# An antibody Fv against a Flavobacterium DUF6150 family protein

The surface this antibody covers on its target, a DUF6150 family protein from Flavobacterium, spans strands, loops and short helical stretches. Aromatic rings lie there alongside glutamines and charged side chains.

The target sequence: MKKILFTTCFLISFCGYSQEYHIDNTNINSFKVYEVNAPEQADVFVFFVKNKGQINKKYCWFIGKRTATSSPIRYVYFPQQADLKIYRVKIKEQAGYKKGG

The starting Fv: VH: EVTLKESGPALVKPTQTLTLTCTFSGFSFSTDESGVGWIRQPPGKALEWLANIYFEDFKFYNPSLKNRLTISKDTSKNQVVLTMTNMDPVDTATYYCARIGERRLSVWGQGTMVTVSS VL: DIQMTQSPSSLSASVGDRVTITCLASEDIYDFLAWYQQKPGKAPKLLIYAADNLQSGVPSRFSGSGSGTDYTLTISSLQPEDFATYYCQQSRKSSWTFGGGTKVEIK

Predicted complex (target, then binder):
Amino acid sequence: MKKILFTTCFLISFCGYSQEYHIDNTNINSFKVYEVNAPEQADVFVFFVKNKGQINKKYCWFIGKRTATSSPIRYVYFPQQADLKIYRVKIKEQAGYKKGG
Amino acid sequence: EVTLKESGPALVKPTQTLTLTCTFSGFSFSTDESGVGWIRQPPGKALEWLANIYFEDFKFYNPSLKNRLTISKDTSKNQVVLTMTNMDPVDTATYYCARIGERRLSVWGQGTMVTVSS
Amino acid sequence: DIQMTQSPSSLSASVGDRVTITCLASEDIYDFLAWYQQKPGKAPKLLIYAADNLQSGVPSRFSGSGSGTDYTLTISSLQPEDFATYYCQQSRKSSWTFGGGTKVEIK
């Protein structure tokens, strides 16, 4: 029972489905992001990982090819169109950090 | 028809503050697709981005110049203003304003030459 | 910041030639790449946006291609009015950067 629950939780909770993306600039339902160049202008800090296996917390994002578990994302041209303004960081520990808090 | 025109001094002395005004027509800061940018070009050199301003007052600056630049807008006058402090002869350039558009013709002003010399 | 390396810095070509200009980004820019044409004494003019979309009013001999970090502007049959300087520019993040330019000259 314990192994089945861990396996089921691991498969279901594959942390990538909310943090695993593919670029789809033609999809109106794509999650819209705008990347800012100053941390004080961002909603949240994001660390980009090299593959989905490296996703280990919220705001550690993998952007790759379309898969069954990836969600569509697109960059927008205008900041006011974005669902989220992100600041890309080079230190994983900073993922999820917000300016002023 | 969308047009933009830059205005300001042709000659500035070192250490002075440059103030440039972009007056535009044919669009307004009223939608999520509204923006104006400033770009400069030293004689014989490449284009250099300076600053952008968008609807709802989002502002972004070239990181290497951010402590010298201020951008603002007056939507009632269809104007965007760029201020650049502590001018130096290396800042001699043609300064352009341009409309920021998505999937449409990006329209540039004709540019204004600013010479910085003592 | 995202660095844009444009090559060649200049080239000489004849009318009718196929011209290719390349632009390399220091990181993936997800097709947020524009190409501009500038003639001496004039403001730049937008040619291509989103890597491969031709701006309205631009002749079909201009095309853009590429993805990721590698992008190309192609002029399929160079015309006399195409002798100009060309710039690439990334807009993936709020801090825009231009390439160094490619001057296309008549031989």
């Amino acid at each position: 029972m314990k192994k089945i629950l861990f396996t089921t939780c691991f498969l279901i909770s594959f942390c990538g489905y909310s943090q695993e993306y593919h670029i789809d600039n033609t999809n109106i339902n794509s999650f819209k992001v705008y990347e800012v160049n100053a941390p004080e202008q961002a909603d949240v800090f994001v660390f980009f990982v090299k593959n989905k296996g490296q996703i280990n917390k919220k705001y550690c994002w993998f952007i790759g090819k379309r898969t069954a578990t990836s969600s569509p994302i697109r960059y927008v041209y205008f900041p006011q169109q974005a669902d989220l303004k992100i600041y890309r960081v080079k230190i994983k520990e900073q993922a999820g950090y917000k300016k002023g808090g | 028809e969308v047009t933009l025109k830059e205005s300001g001094p042709a000659l500035v002395k070192p250490t002075q503050t440059l103030t440039l005004t972009c007056t535009f027509s044919g669009f307004s800061f009223s939608t999520d697709e509204s923006g104006v940018g400033w770009i400069r070009q030293p004689p014989g050199k490449a284009l250099e981005w300076l600053a952008n301003i968008y609807f709802e007052d989002f502002k972004f600056y070239n990181p290497s110049l951010k402590n010298r630049l201020t951008i603002s807008k007056d939507t009632s006058k269809n104007q965007v203003v760029l201020t650049m402090t502590n001018m130096d002869p290396v800042d001699t350039a043609t300064y352009y304003c341009a409309r920021i558009g998505e999937r449409r013709l990006s329209v540039w002003g004709q540019g204004t030459m600013v010479t910085v010399s003592s | 910041d995202i660095q844009m390396t444009q090559s060649p810095s200049s080239l000489s070509a004849s009318v009718g030639d196929r011209v290719t200009i390349t632009c390399l980004a220091s990181e993936d820019i997800y097709d947020f790449l524009a190409w501009y044409q500038q003639k001496p004494g004039k403001a730049p003019k937008l040619l291509i946006y989103a890597a491969d979309n031709l701006q309205s009013g631009v002749p079909s001999r201009f095309s853009g291609s590429g993805s990721g970090t590698d992008y190309t502007l192609t002029i399929s049959s160079l015309q006399p009015e195409d002798f100009a300087t060309y710039y690439c520019q990334q807009s993936r993040k709020s801090s825009w950067t231009f390439g160094g330019g490619t001057k296309v000259e008549i031989k």

Numbering is sequential along each chain. Every structure and binding outcome here comes from a prediction model, not from measurement. Each round makes swaps in the template, the best design so far, and is compared with it.

## The heavy-chain loops

What happens when heavy-chain Asp32 in CDR-H1 and Glu102 in CDR-H3 both go to Leu? Predicted affinity falls sharply. Asp32 lies against target Gln80 and Gln81, with a backbone hydrogen bond to Gln80, while Glu102 grazes target Phe78. Leucine may suit those glutamines poorly, but the variant cannot be placed reliably, and neither swap is isolated.

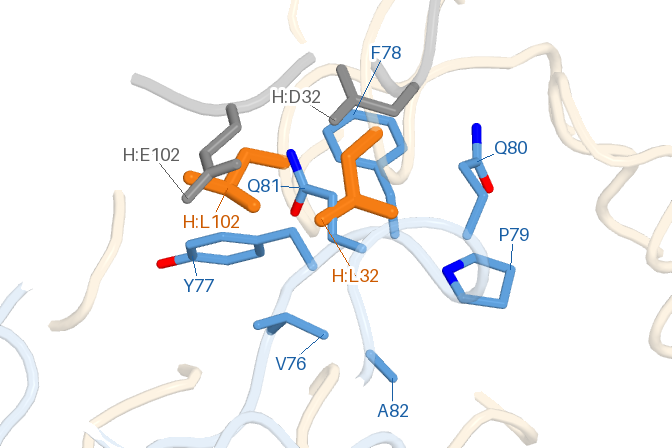
Heavy-chain Asp32 to Leu and Glu102 to Leu, overlaid on the template's pose by target Phe78, Gln80 and Gln81, with old side chains gray, new ones orange and target residues blue. Throughout, dashed lines are the polar contacts of just the one model drawn; the discussion ignores those that don't recur across predictions.

How does CDR-H2 take heavy-chain Tyr54 to Trp with Phe60 to Met? The pair comes out far behind in the prediction. Tyr54 rests on target Phe78 and Pro79, and Phe60 on target Tyr34, Val36, Gln41 and Pro79. No dependable pose emerges, perhaps because these sites need particular shapes as well as hydrophobicity.

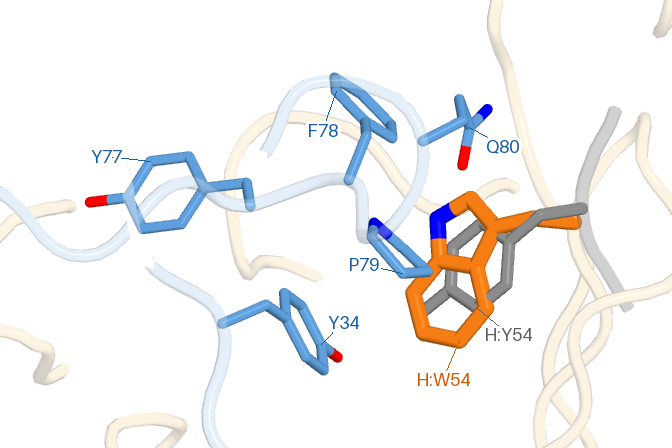
Heavy-chain Tyr54 to Trp, near target Phe78 and Pro79.

## The light-chain loops and CDR-H3

What about light-chain Phe32 to Gln, in CDR-L1? Predicted affinity rises, and this becomes the template. The ring meets target Tyr75 and Tyr77, whereas glutamine keeps only Tyr75. A smaller, polar group may fit more comfortably, though the contacts alone do not explain the gain.

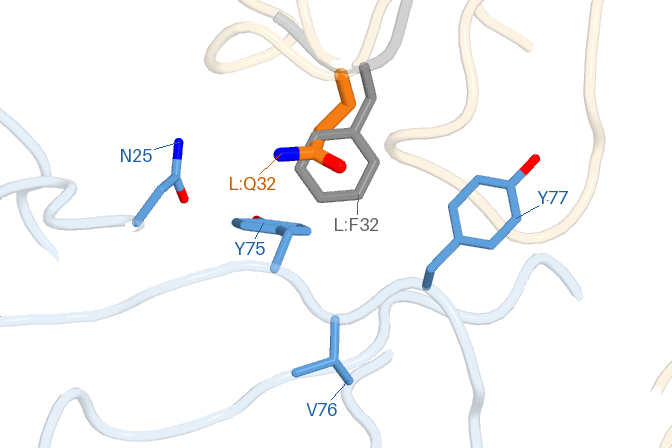
Light-chain Phe32 to Gln, beside target Tyr75 and Tyr77.

What follows from heavy-chain Leu105 to Ala in CDR-H3 with light-chain Ser95 to Tyr in CDR-L3? Predicted affinity is much lower. Leu105 only brushes target Tyr77, and Ser95 sits against target Asn37. Tyrosine might crowd that site, or alanine might loosen its loop, but there is no trustworthy pose to check.

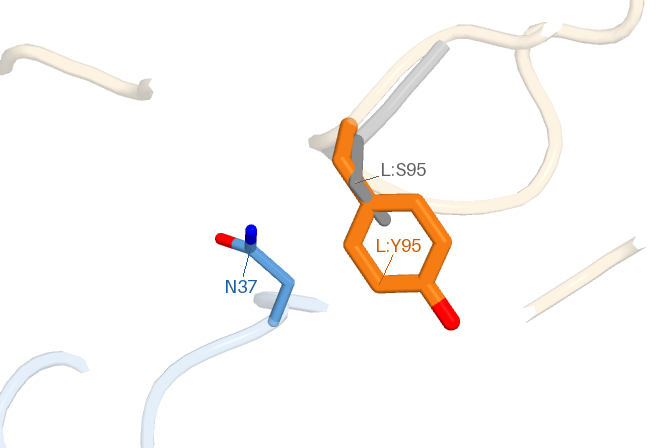
Light-chain Ser95 to Tyr, overlaid on the template's pose by target Asn37.

And heavy-chain Arg103 to Ile with light-chain Lys93 to Tyr, in the same loops? Predicted affinity falls steeply. Ile103 presses on target Tyr77, which arginine merely skims, but Tyr93 nearly loses lysine's contact with target Glu35 and offers that acid no positive charge. Heavy-chain Asp32 also loses its hydrogen bond to target Gln80.

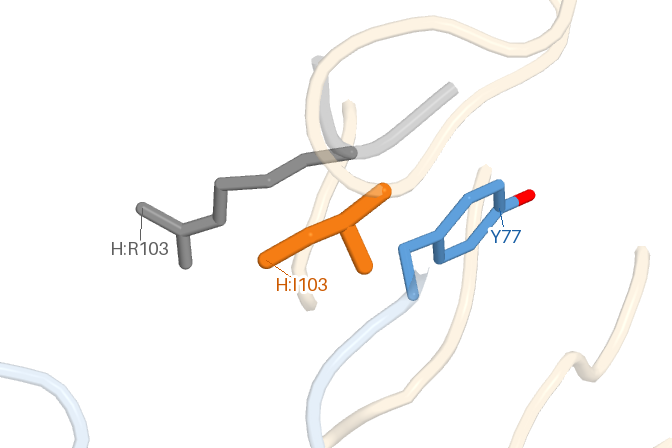
Heavy-chain Arg103 to Ile, beside target Tyr77.

Does light-chain Arg92 to Lys, alone in CDR-L3, make a difference? It comes out far behind in the prediction. Both residues form a salt bridge with target Glu35 and lean on target Tyr75. Yet the pose shifts and heavy-chain Asp32 leaves target Gln80 and Gln81, suggesting a cost paid elsewhere in this template.

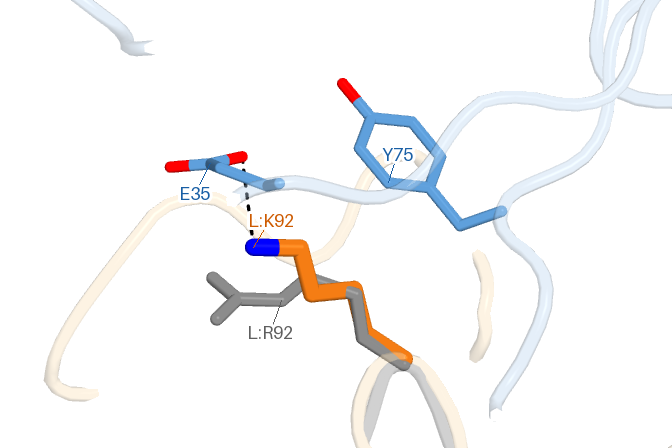
Light-chain Arg92 to Lys by target Glu35 and Tyr75, with the template overlaid on the new pose.

## Around target Tyr34, Glu35 and Phe78

Where do heavy-chain Gly35 to Leu in CDR-H1 and Phe60 to Ile lead? To much lower predicted affinity. Leu35 reaches target Phe78, which glycine hardly meets, but heavy-chain Ile100 loses that ring. Ile60 only skirts target Tyr34, Asn37 and Gln41, so a branched side chain may not replace phenylalanine's broad face.

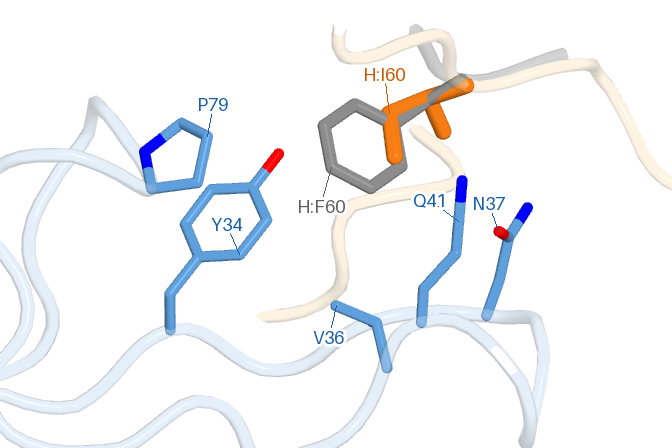
Heavy-chain Phe60 to Ile, among target Tyr34, Val36, Gln41 and Pro79.

What of heavy-chain Phe55 to Asn in CDR-H2 with light-chain Arg92 to Glu? Predicted affinity falls a long way, and the pose is uncertain. Phe55 has only a glancing contact with target Gln80. Arg92 pairs with target Glu35 while sitting near target Arg88, so reversing its charge could relieve one repulsion but turn a salt bridge into another.

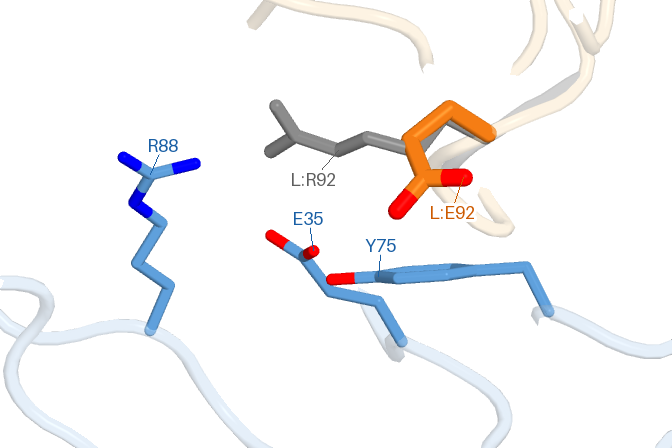
Light-chain Arg92 to Glu, overlaid on the template's pose by target Glu35, Tyr75 and Arg88.

How do heavy-chain Phe55 to Tyr and Ile100 to Val, the latter in CDR-H3, fare? They land far behind in the prediction. Ile100 lies against target Tyr77 and Phe78, but the pose shifts and neither new residue holds a steady contact. Valine, one carbon smaller, may lack the reach.

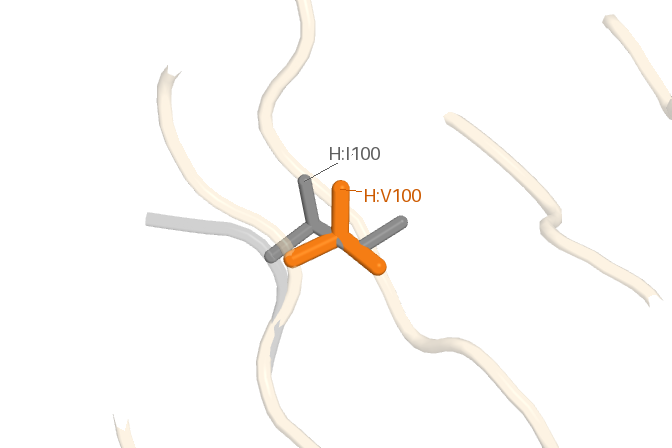
Heavy-chain Ile100 to Val, with the template overlaid on the new pose.

## Along target Tyr75 to Gln81

What does heavy-chain Arg103 to Gly do by itself? Predicted affinity is far lower. Arginine only grazes target Tyr77 and Phe78, and glycine still grazes Tyr77. However, the binder shifts, and heavy-chain Asp32 and Glu33 lose target Gln80 and Phe78, respectively. Added flexibility may change how this template seats.

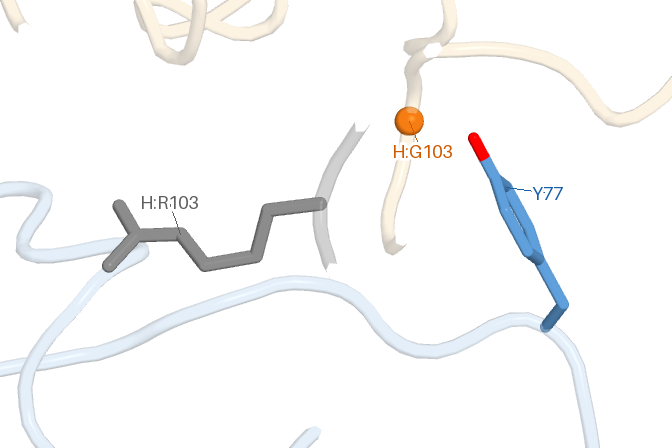
Heavy-chain Arg103 to Gly by target Tyr77, with the template overlaid on the new pose.

What if the swaps are heavy-chain Asp32 to Gln and, in CDR-H3, Arg104 to Trp? Predicted affinity falls heavily. In a shifted pose, Gln32 meets target Phe78 and hydrogen-bonds to target Gln81, but lacks aspartate's hold on Gln80. Trp104 loses arginine's faint contact with target Tyr77. The new hydrogen bond apparently cannot offset the rearrangement.

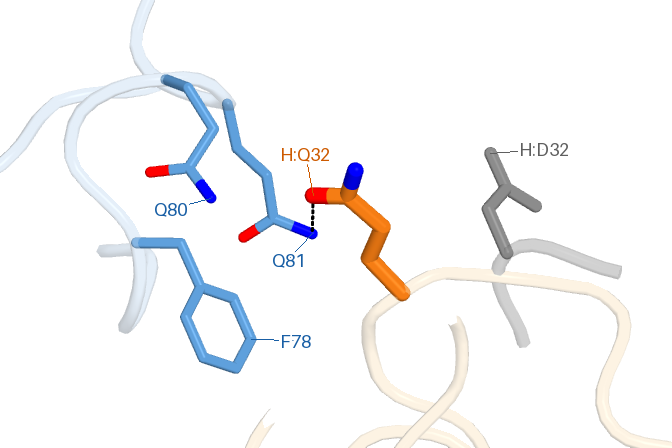
Heavy-chain Asp32 to Gln by target Phe78, Gln80 and Gln81, with the template overlaid on the new pose.

How about heavy-chain Ser34 to Asp in CDR-H1 with Phe58 to Ile in CDR-H2? The prediction puts them well behind. Phe58 spans target Pro79, Gln80 and Lys85, whereas Ile58 finds target Phe78 in a different pose. Asp34 loses serine's slight contact with target Phe78 and Gln80. The missing ring may matter, as may the added charge.

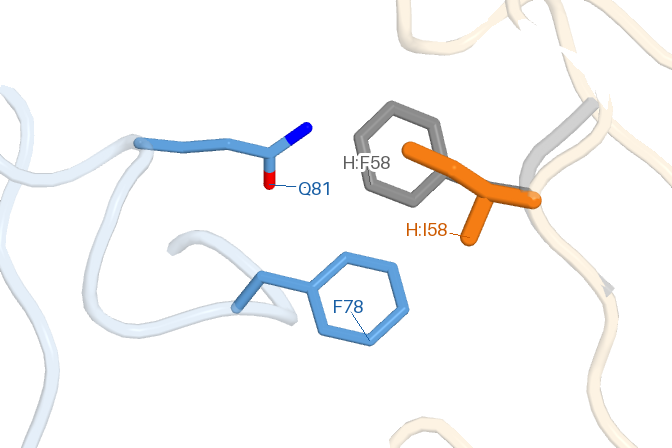
Heavy-chain Phe58 to Ile by target Phe78 and Gln81, with the template overlaid on the new pose.

What comes of pairing heavy-chain Ile100 to Val with light-chain Lys93 to Arg? Predicted affinity is much lower. The binder docks differently, Val100 again misses target Tyr77 and Phe78, and Arg93 only brushes target Glu35 and Tyr77. Preserving chemical class need not preserve fit.

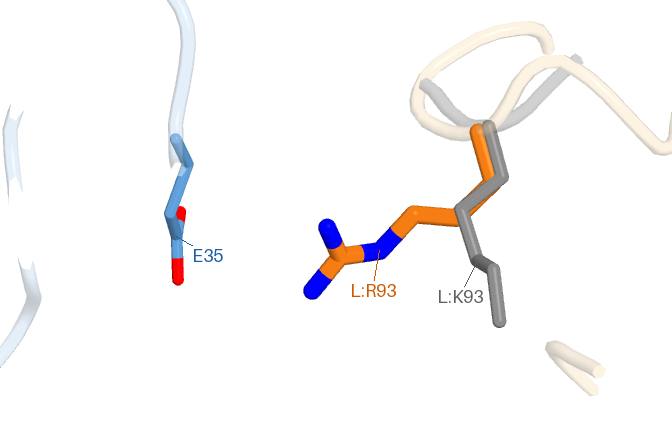
Light-chain Lys93 to Arg by target Glu35, with the template overlaid on the new pose.

And heavy-chain Ser34 to Val alongside Arg103 to Gly? Predicted affinity falls markedly. Val34 makes no lasting contact, and Gly103 skims target Tyr77. CDR-H1 loses contacts with target Phe78 and Gln80 as it does with Gly103 alone, so valine seems to offer no remedy.

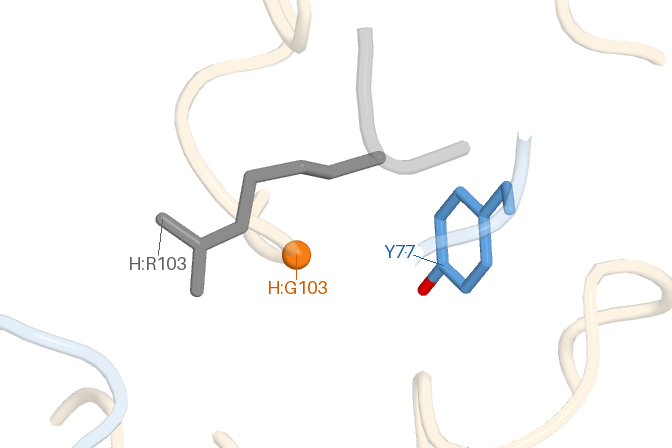
Heavy-chain Arg103 to Gly, near target Tyr77.

Where does heavy-chain Tyr54 to Phe with light-chain Tyr30 to Met, in CDR-L1, rank? Far behind in the prediction. Met30 keeps tyrosine's contacts with target Ile23, Ile63 and Tyr75 and adds Phe48. Phe54 trades target Phe78 and Pro79 for Tyr77 as the pose shifts. Either lost tyrosine could be responsible.

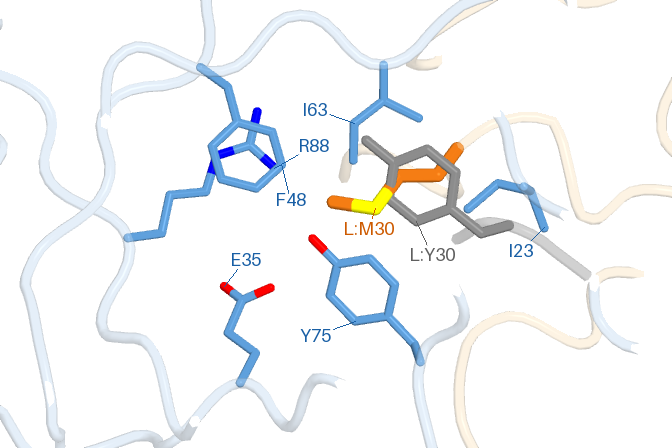
Light-chain Tyr30 to Met, among target Ile23, Phe48, Ile63 and Tyr75.

What happens when heavy-chain Arg103 to Gly and light-chain Arg92 to Lys share a round? Predicted affinity is higher, and both enter the template. Lys92 retains the salt bridge to target Glu35, and Gly103 still grazes target Tyr77. Heavy-chain Glu102 now settles against target Tyr77 and Phe78, and heavy-chain Glu56 against target Gln80. Meanwhile heavy-chain Ile100 releases target Phe78, and light-chain Gln32 releases target Tyr75. Each swap alone sharply lowers predicted affinity, so the gain belongs to the pair, perhaps because the loops adjust together.

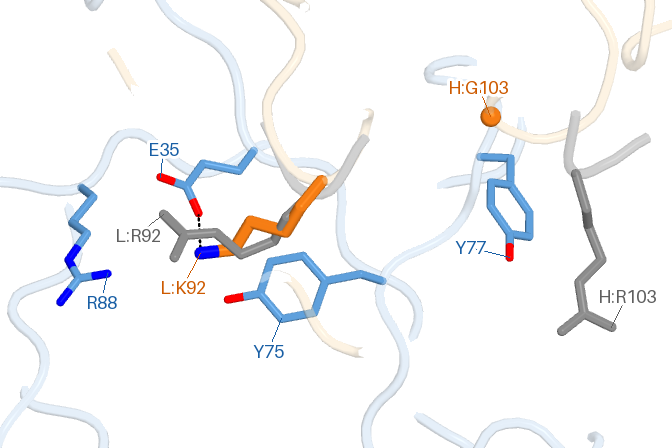
Light-chain Arg92 to Lys and heavy-chain Arg103 to Gly, with target Glu35, Tyr75, Tyr77 and Arg88.

What about heavy-chain Glu56 to Lys in CDR-H2 with Ser106 to Gly in CDR-H3? The pair comes out ahead in the prediction and is carried forward. Lys56 gives up glutamate's contact with target Gln80, position 106 has no steady contact either way, and light-chain Ser94 loses target Val36. These contacts do not explain the gain, though charge or loop flexibility might.

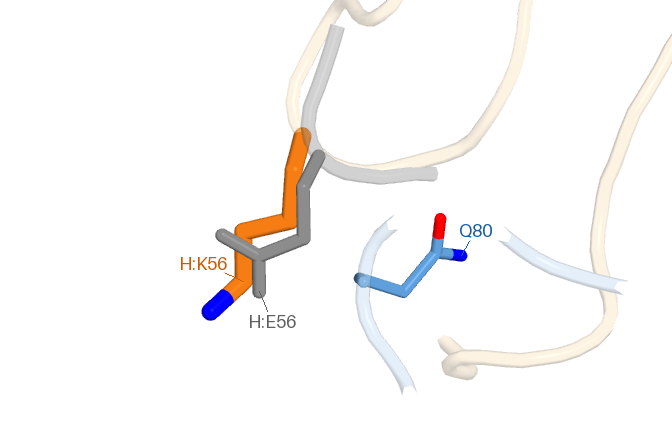
Heavy-chain Glu56 to Lys, near target Gln80.

## The whole interface

The best design carries heavy-chain Lys56, Gly103 and Gly106 with light-chain Gln32 and Lys92, and its predicted affinity is far higher than the start's.

Its sequence: VH: EVTLKESGPALVKPTQTLTLTCTFSGFSFSTDESGVGWIRQPPGKALEWLANIYFKDFKFYNPSLKNRLTISKDTSKNQVVLTMTNMDPVDTATYYCARIGEGRLGVWGQGTMVTVSS VL: DIQMTQSPSSLSASVGDRVTITCLASEDIYDQLAWYQQKPGKAPKLLIYAADNLQSGVPSRFSGSGSGTDYTLTISSLQPEDFATYYCQQSKKSSWTFGGGTKVEIK

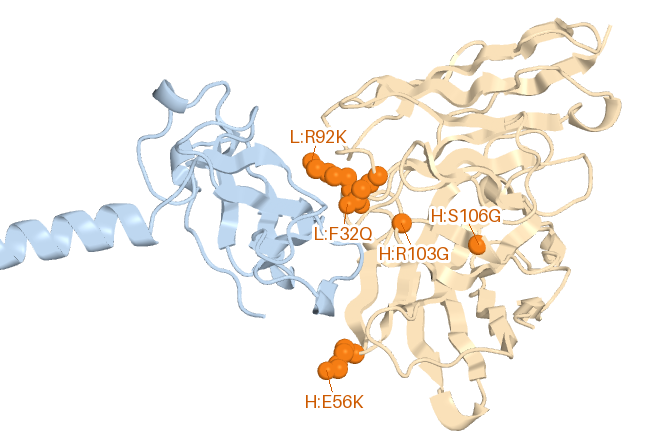
The final complex, with the target pale blue, the binder pale orange and side chains that differ from the start as orange spheres.

So what does this target want? On the heavy chain, the predictions favor aromatic Tyr54, Phe58 and Phe60 around target Pro79, Asp32 against target Gln80 and Gln81, and Glu33 and Glu102 against target Phe78. The backbone of heavy-chain Lys59 and Tyr61 adds hydrogen bonds to target Gln41 and Asn37.

On the light chain, they favor Tyr30 against target Ile23, Ile63 and Tyr75, and polar Gln32, which in the final model hydrogen-bonds to the backbone of target Tyr75 and rests on Tyr77. Light-chain Lys92 and Glu27 supply opposite charges for target Glu35 and Arg88, while small Ser94 and Ser95 fit beside target Asn37.

The predictions disfavor variants that replace the CDR-H2 rings, shorten heavy-chain Ile100 or make light-chain position 92 acidic, although that evidence comes from paired swaps. They also argue against taking heavy-chain Gly103 or light-chain Lys92 without the other.